The starting design was a 66-residue minibinder modelled against bacterial ferric uptake regulation protein, with one strand paired to a target strand and its helix lying along a target helix.

Target sequence: MRTDRWFSDVEEYVKNAGHFRIHDILLLMNQGGLSISRASVYRAIDKLLKSGKIVQVSNGKERYFEYVQEKIHYHFRCKKCGKLLEFFFENIEKAIKESSRKLKIILTDQKLVLEGYCSRCSRVRK

Starting binder sequence: MSKLEPDIVRKDGGLELTIRLNGKQVAKGYMDEKGNIIISLAETDDFDLMIEITIKAIKTFFEALQ

The predicted pose of the binder on its target:
């Protein structure tokens, strides 16, 4: 009945978590001094899923989630195995923001994808 | 020395970016058929260099989109 009390707090942690598992949110919130129940976190996450504010992403073996952004999001794709990961570095985020604002470009439906080799694939040699 | 040399070509297939370092191609950029901007990086174990290449590619490609 009081799960909506924590909804705004959960959403705030989710917005800043990048790719996350639900357990990561629970851990972060309790480490931050919020005494929130597992049930409250799961209910908030379910509400975010049903409203489309977060989506499931795949790294092949585990279910991760991310908050849906209204701006361009970049992903990393391995050229060999095709694994798709979200890549977050402050320097790259700054460059994306500066370039988008400077050029007055709104890229609402475009995605930026970085291709390279993941750790599993980059060291394969004979 | 990290002297990254970008090159942008507009062809019938759309916008194409190449970045060279000391004459070697270290990245290419293009738009795929779904409209995604793809930055394809050469294999490297130098993380700081990889970030520099990525930043240069993003700035150059976005500037060329005008």
């Amino acid at each position: 009945m009081r799960t909506d009390r924590w909804f705004s707090d959960v959403e705030e942690y989710v917005k800043n978590a990048g790719h996350f598992r639900i357990h990561d949110i629970l851990l972060l919130m309790n480490q931050g001094g919020l005494s929130i129940s597992r049930a409250s976190v799961y209910r908030a996450i379910d509400k975010l899923l049903k409203s489309g504010k977060i989506v499931q992403v795949s790294n092949g073996k585990e279910r991760y989630f991310e908050y849906v952004q209204e701006k361009i999001h970049y992903h990393f794709r391995c050229k060999k195995c095709g694994k798709l990961l979200e890549f977050f570095f402050e320097n790259i985020e700054k460059a994306i923001k500066e370039s988008s604002r400077k050029l007055k470009i709104i890229l609402t439906d475009q995605k930026l994808v970085l291709e390279g080799y993941c750790s599993r694939c980059s060291r394969v040699r004979k | 020395m990290s002297k990254l040399e970008p090159d942008i070509v507009r062809k019938d297939g759309g916008l194409e970016l190449t970045i060279r370092l000391n004459g070697k191609q270290v990245a290419k950029g293009y738009m795929d058929e779904k409209g995604n901007i793809i930055i394809s990086l050469a294999e490297t174990d130098d993380f700081d260099l990889m970030i520099e290449i990525t930043i240069k590619a993003i700035k150059t490609f976005f500037e060329a989109l005008q």

On binder strand 4, I37, I39 and L41 formed backbone hydrogen bonds with target K111, V113 and E115. From the binder helix, F47, T54, I55, I58 and F62 covered a largely hydrophobic target surface running from F89 to L103. All structures and changes in binding were computed, and none was checked by experiment.

The first candidate, L17A/F47W, changed a strand 2 leucine with no stable target contact and a helix phenylalanine that rested against target F89. The pair was predicted to be advantageous and became the working design. Neither new residue held a steady contact, but binder I51 and F62 gained target I92 and S100, respectively, while binder E63 lost its salt bridge to target K102. The helix may have settled differently, though neither edit could be credited alone.

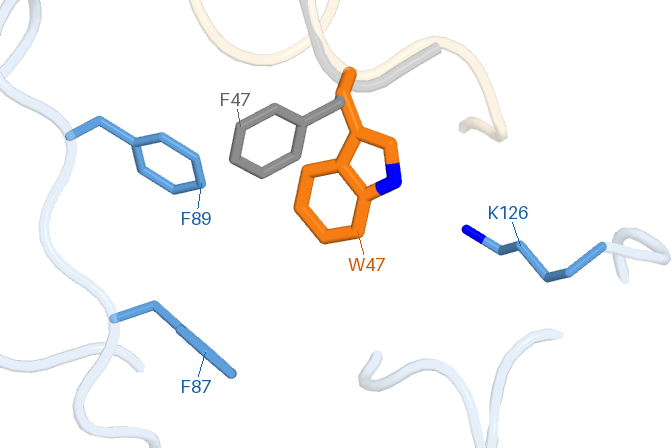
F47W near target F87, F89 and K126, with the old side chain gray, the new one orange and target residues blue. Throughout, dashed lines are the polar contacts of just the one model drawn; the text goes by what most predictions agree on, which may be fewer bonds.

N36T/I58L altered a strand 4 asparagine that grazed target K111 and a helix isoleucine that contacted target I96. It was predicted to be tolerated but was not kept. T36 met target K111 and V113, L58 lay against target L112, and binder I51 lost target I92, so gains and losses may have cancelled.

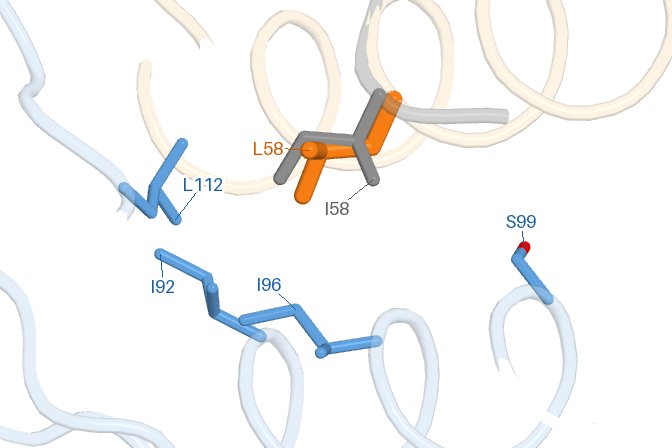
I58L with target I92, I96, S99 and L112.

K59R replaced a helix lysine that brushed target A95 and S99. Computed binding was essentially unchanged, and the lysine stayed. The arginine formed a salt bridge with target E98, perhaps too exposed to water to add much.

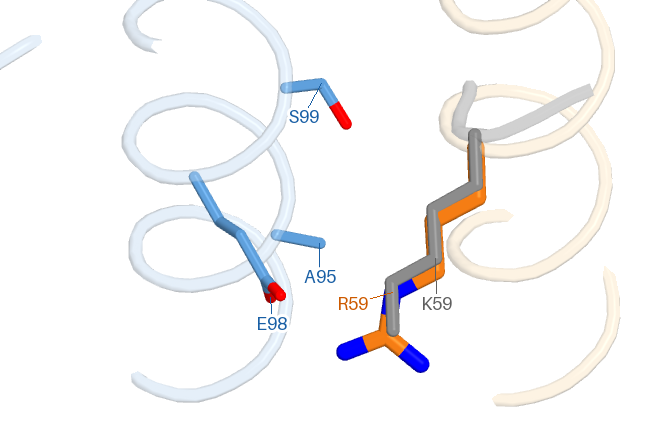
K59R with target A95, E98 and S99.

M50L changed a helix methionine at the edge of target F89. The edit was expected neither to help nor to hurt and was dropped. Leucine made no lasting contact, suggesting a peripheral position.

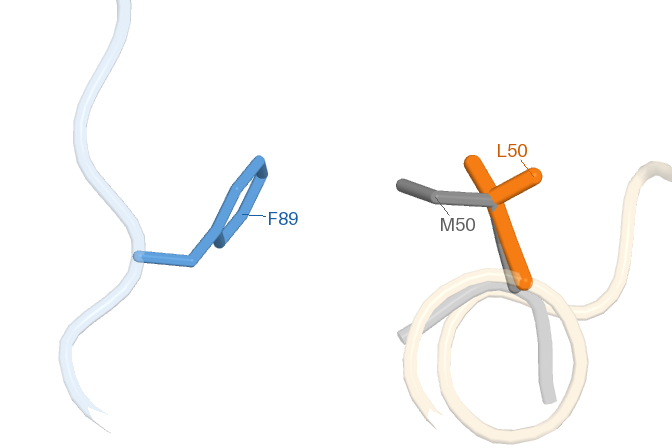
M50L beside target F89.

In S40R/I55Q, the strand 4 serine had hydrogen-bonded to target K79, and the helix isoleucine had rested on target N91, I92 and A95. The candidate was predicted to be severely damaging and was rejected. It could not be placed reliably on the target, so its contacts were unknown. Arginine near a lysine could cause repulsion, and glutamine would cover a hydrophobic patch poorly, but either edit might have been responsible.

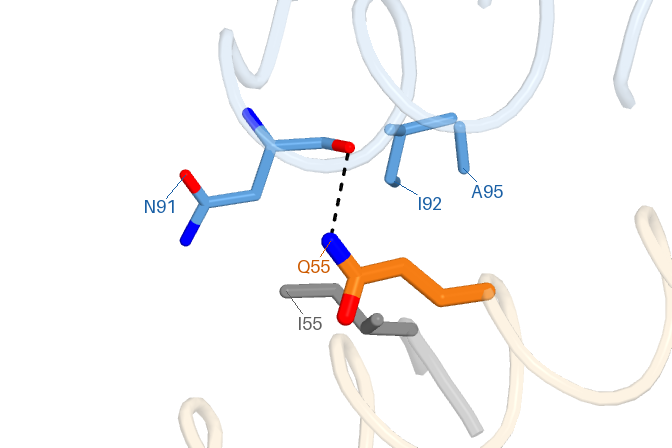
I55Q with target N91, I92 and A95.

N36D/E43P changed the asparagine near target K111 and a loop glutamate that contacted target Y117, S122 and R123, hydrogen-bonding to S122 and the R123 backbone. It was computed to be unfavorable and was discarded. D36 still only grazed K111, P43 retained just Y117, and binder F62 lost target S100. Proline may have constrained the loop, or aspartate may have suited the strand poorly.

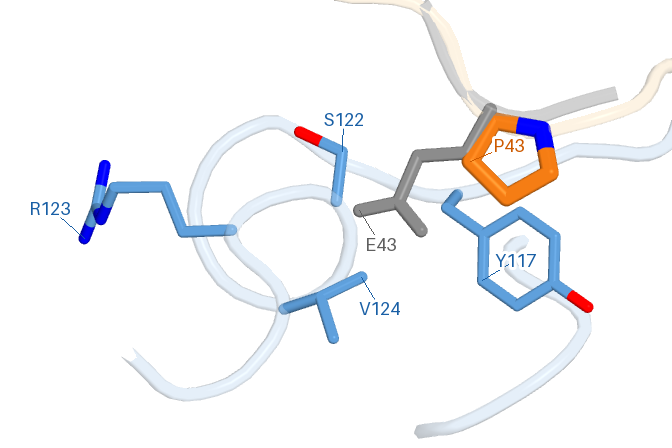
E43P with target Y117, S122, R123 and V124.

E43S/Q66M replaced the same glutamate and the terminal glutamine, which lay against target L103. The pair was predicted to be tolerated, leaving the working design unchanged. S43 kept only target Y117, while M66 touched target K102 and L103. Binder K59 gained a salt bridge to target E98, and helix contacts with target I92 and S100 lapsed. The glutamate's hydrogen bonds thus appeared dispensable or replaceable.

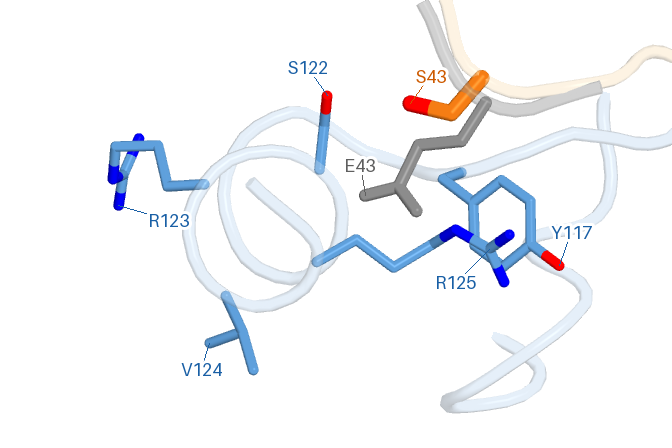
E43S with target Y117 and S122 through R125.

N36G/F62A removed the side chain near target K111 and a helix ring that covered target S99, S100 and L103. The result was computed to be neutral and was not carried forward. A62 still reached S99 and L103, binder Q66 shifted from target L103 to K102, and binder I38 lost target V113. The contacts did not explain why losing so large a side chain cost so little.

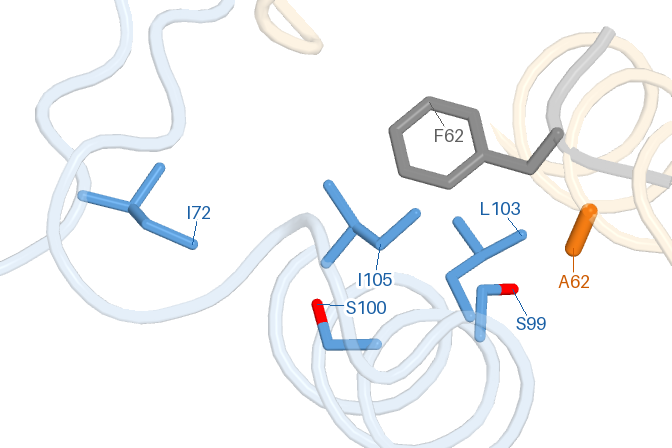
F62A with target I72, S99, S100, L103 and I105.

T54V edited a helix threonine seated against target I92 and L114. It was predicted to be tolerated without benefit and was set aside. Valine, similar in shape, kept both partners, while binder F62 lost target S100.

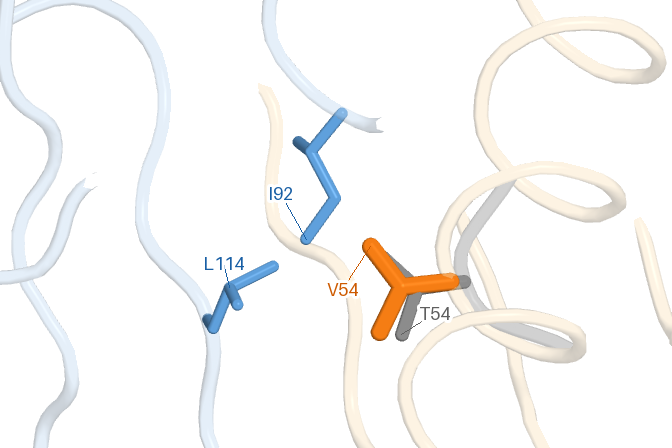
T54V with target I92 and L114.

G35Y added a side chain to strand 4 where glycine had only skimmed target Q110. The edit was expected to help and entered the working design. The tyrosine lay against target I105 and L107, and a backbone hydrogen bond formed with Q110, although binder E43 drew away from target S122. The ring probably buried hydrophobic surface that glycine could not reach.

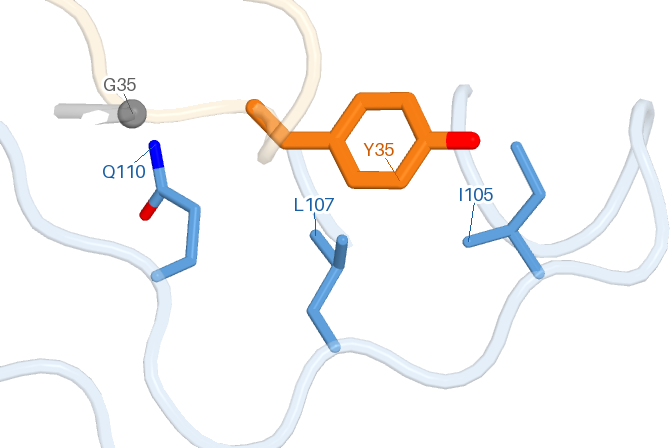
G35Y with target I105, L107 and Q110, the old binder overlaid on the new pose.

L65M changed a leucine near the helix end that contacted target L103. Predicted binding stayed level, and leucine was retained. Methionine touched L103 only lightly, suggesting that close packing here mattered little.

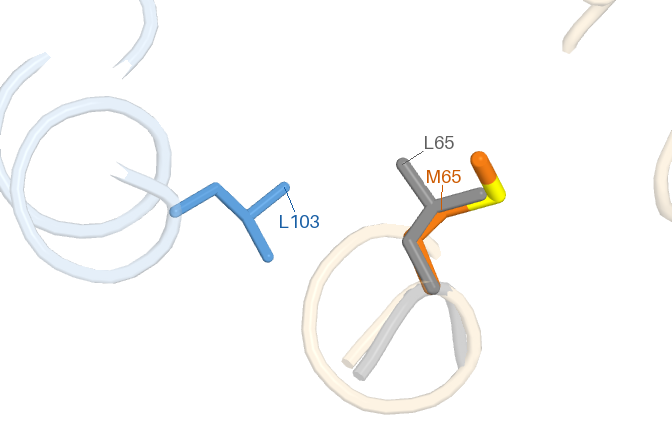
L65M beside target L103.

In I39A/D45N, the isoleucine had paired with target V113 and E115 and leaned on L114, while the loop aspartate had grazed target S122. The candidate was predicted to be tolerated but was not adopted. A39 lost L114 yet kept its backbone hydrogen bonds, which may have mattered more, and N45 had no stable partner. Elsewhere, binder N36 and E43 gained contacts with target K111 and R123, and binder W47 lost one it had by then made with target F89.

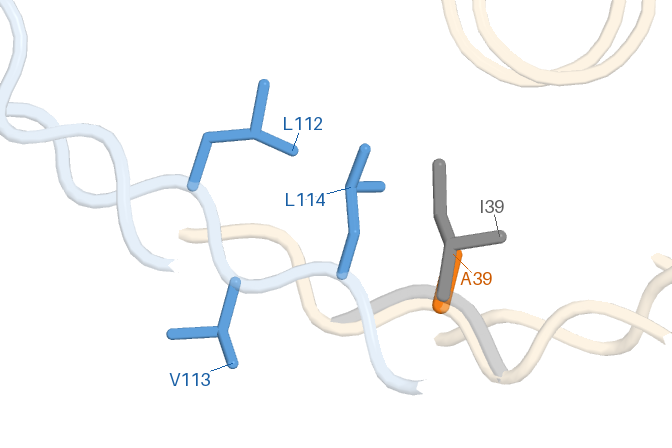
I39A with target L112, V113 and L114.

D45E/L65S changed that loop aspartate and the leucine against target L103. It was computed to be neutral and was not kept. E45 remained marginal to target S122, S65 scarcely reached L103, and binder F62 gained target L107. Both edited sites seemed to lie on a permissive rim.

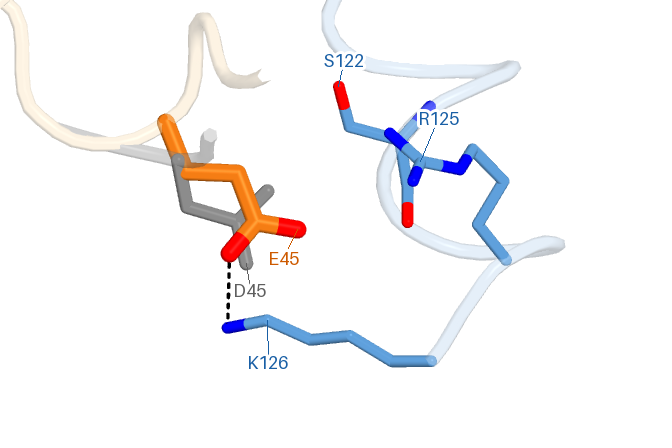
D45E with target S122, R125 and K126.

K59L/L65F replaced the lysine skirting target A95 and S99 and, again, the leucine on target L103. The pair was expected to make little difference, and the working design stood. L59 remained loosely associated and F65 found no steady partner, so the added hydrophobic surface probably went unburied.

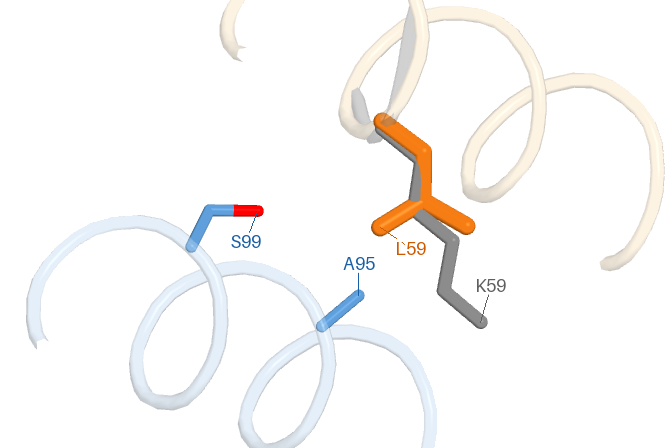
K59L with target A95 and S99.

E43T/F62M changed the loop glutamate, which had no stable contact in this working design, and the phenylalanine on target S99 and L103. It was expected to hurt and was rejected. T43 stayed unengaged, while M62 kept both partners and added target L107. Binder Y35 lost L107 and its hydrogen bond to target Q110, binder I38 lost target V113, and binder K34 gained a backbone hydrogen bond to target K111. Methionine may have competed with the tyrosine for L107, though its effect was not isolated.

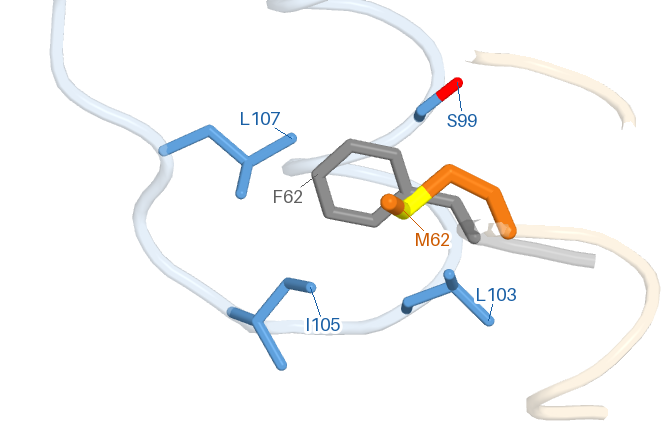
F62M with target S99, L103, I105 and L107.

W47F restored the original helix residue where tryptophan now rested against target F89. The edit was computed to be favorable and was carried forward. Phenylalanine kept that contact, and binder E43 regained hydrogen bonds to target S122 and the R123 backbone. The smaller ring may have let the neighboring loop settle against the target.

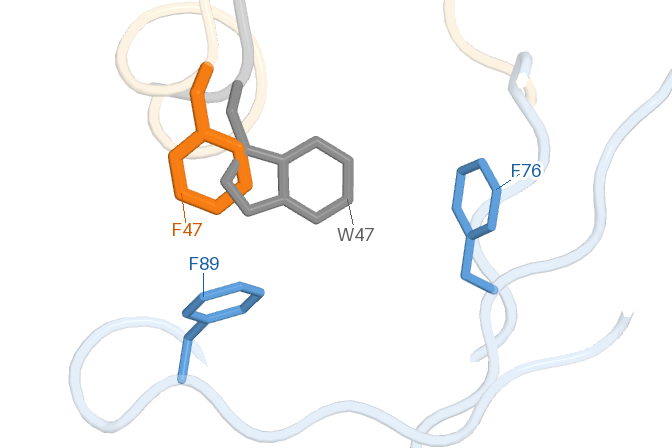
W47F with target F76 and F89.

T54V/A64G revisited the threonine against target I92 and L114, together with a helix alanine that had no regular target contact. The pair was predicted to be advantageous and joined the working design. V54 kept both partners, G64 made no steady contact, and binder F62 gained target I96. Valine plausibly suited this nonpolar site, but it had been neutral alone, so the gain may have depended on A64G or on the intervening edits.

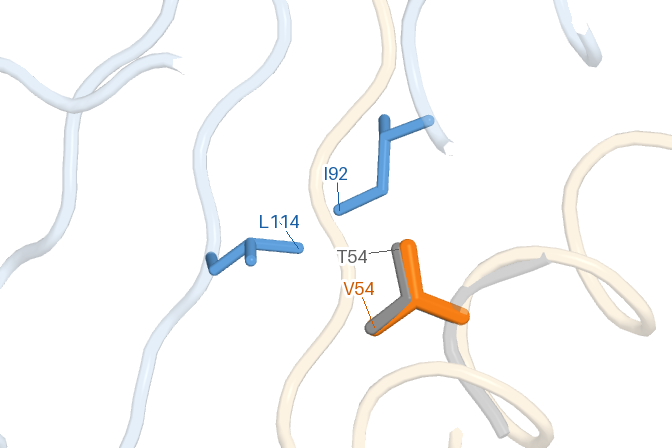
T54V beside target I92 and L114.

I51M replaced a helix isoleucine that contacted target F89 and I92. It was predicted to be damaging and was not kept. Methionine retained both partners, but binder I55 lost target I92, binder I58 lost target L112, and the backbone hydrogen bond to target Q110 passed from binder K34 to Y35. The longer side chain may have disturbed the seating of the helix.

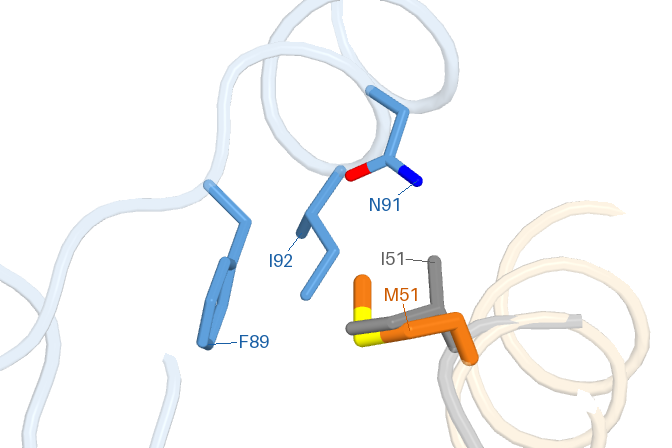
I51M with target F89, N91 and I92.

The best design overall carried L17A/G35Y/T54V/A64G, with F47 restored. It was computed to be far more favorable than the start, and its interface was modelled with confidence.

Final binder sequence: MSKLEPDIVRKDGGLEATIRLNGKQVAKGYMDEKYNIIISLAETDDFDLMIEIVIKAIKTFFEGLQ

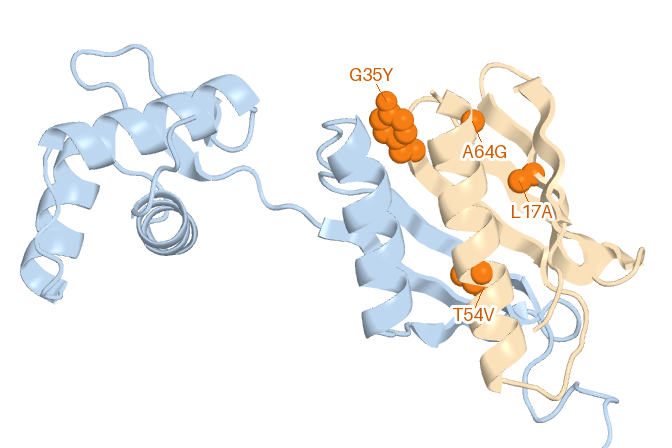
The final complex, with the target pale blue, the binder pale orange and side chains that differ from the start as orange spheres.

Overall, the predictions favored a binder that paired its backbone at positions 37, 39 and 41 with the target strand from K111 to E115 and placed a tyrosine at 35 over target I105 and L107. Along the binder helix, they favored closely fitting nonpolar side chains: phenylalanine at 47 against target F89, and branched residues at 51, 54, 55 and 58 around target I92, I96, L112 and L114. Binder F62 covered the region near target L103, while binder S40 and E43 supplied hydrogen bonds to target K79, S122 and R123, although alanine at 62 and serine at 43 were tolerated in paired edits. Binder positions 45, 50, 59 and 65 accepted substitutions without predicted gain. The predictions argued against methionine at 51, against tryptophan at 47 once Y35 was present, and against the pairs N36D/E43P, E43T/F62M and, most strongly, S40R/I55Q.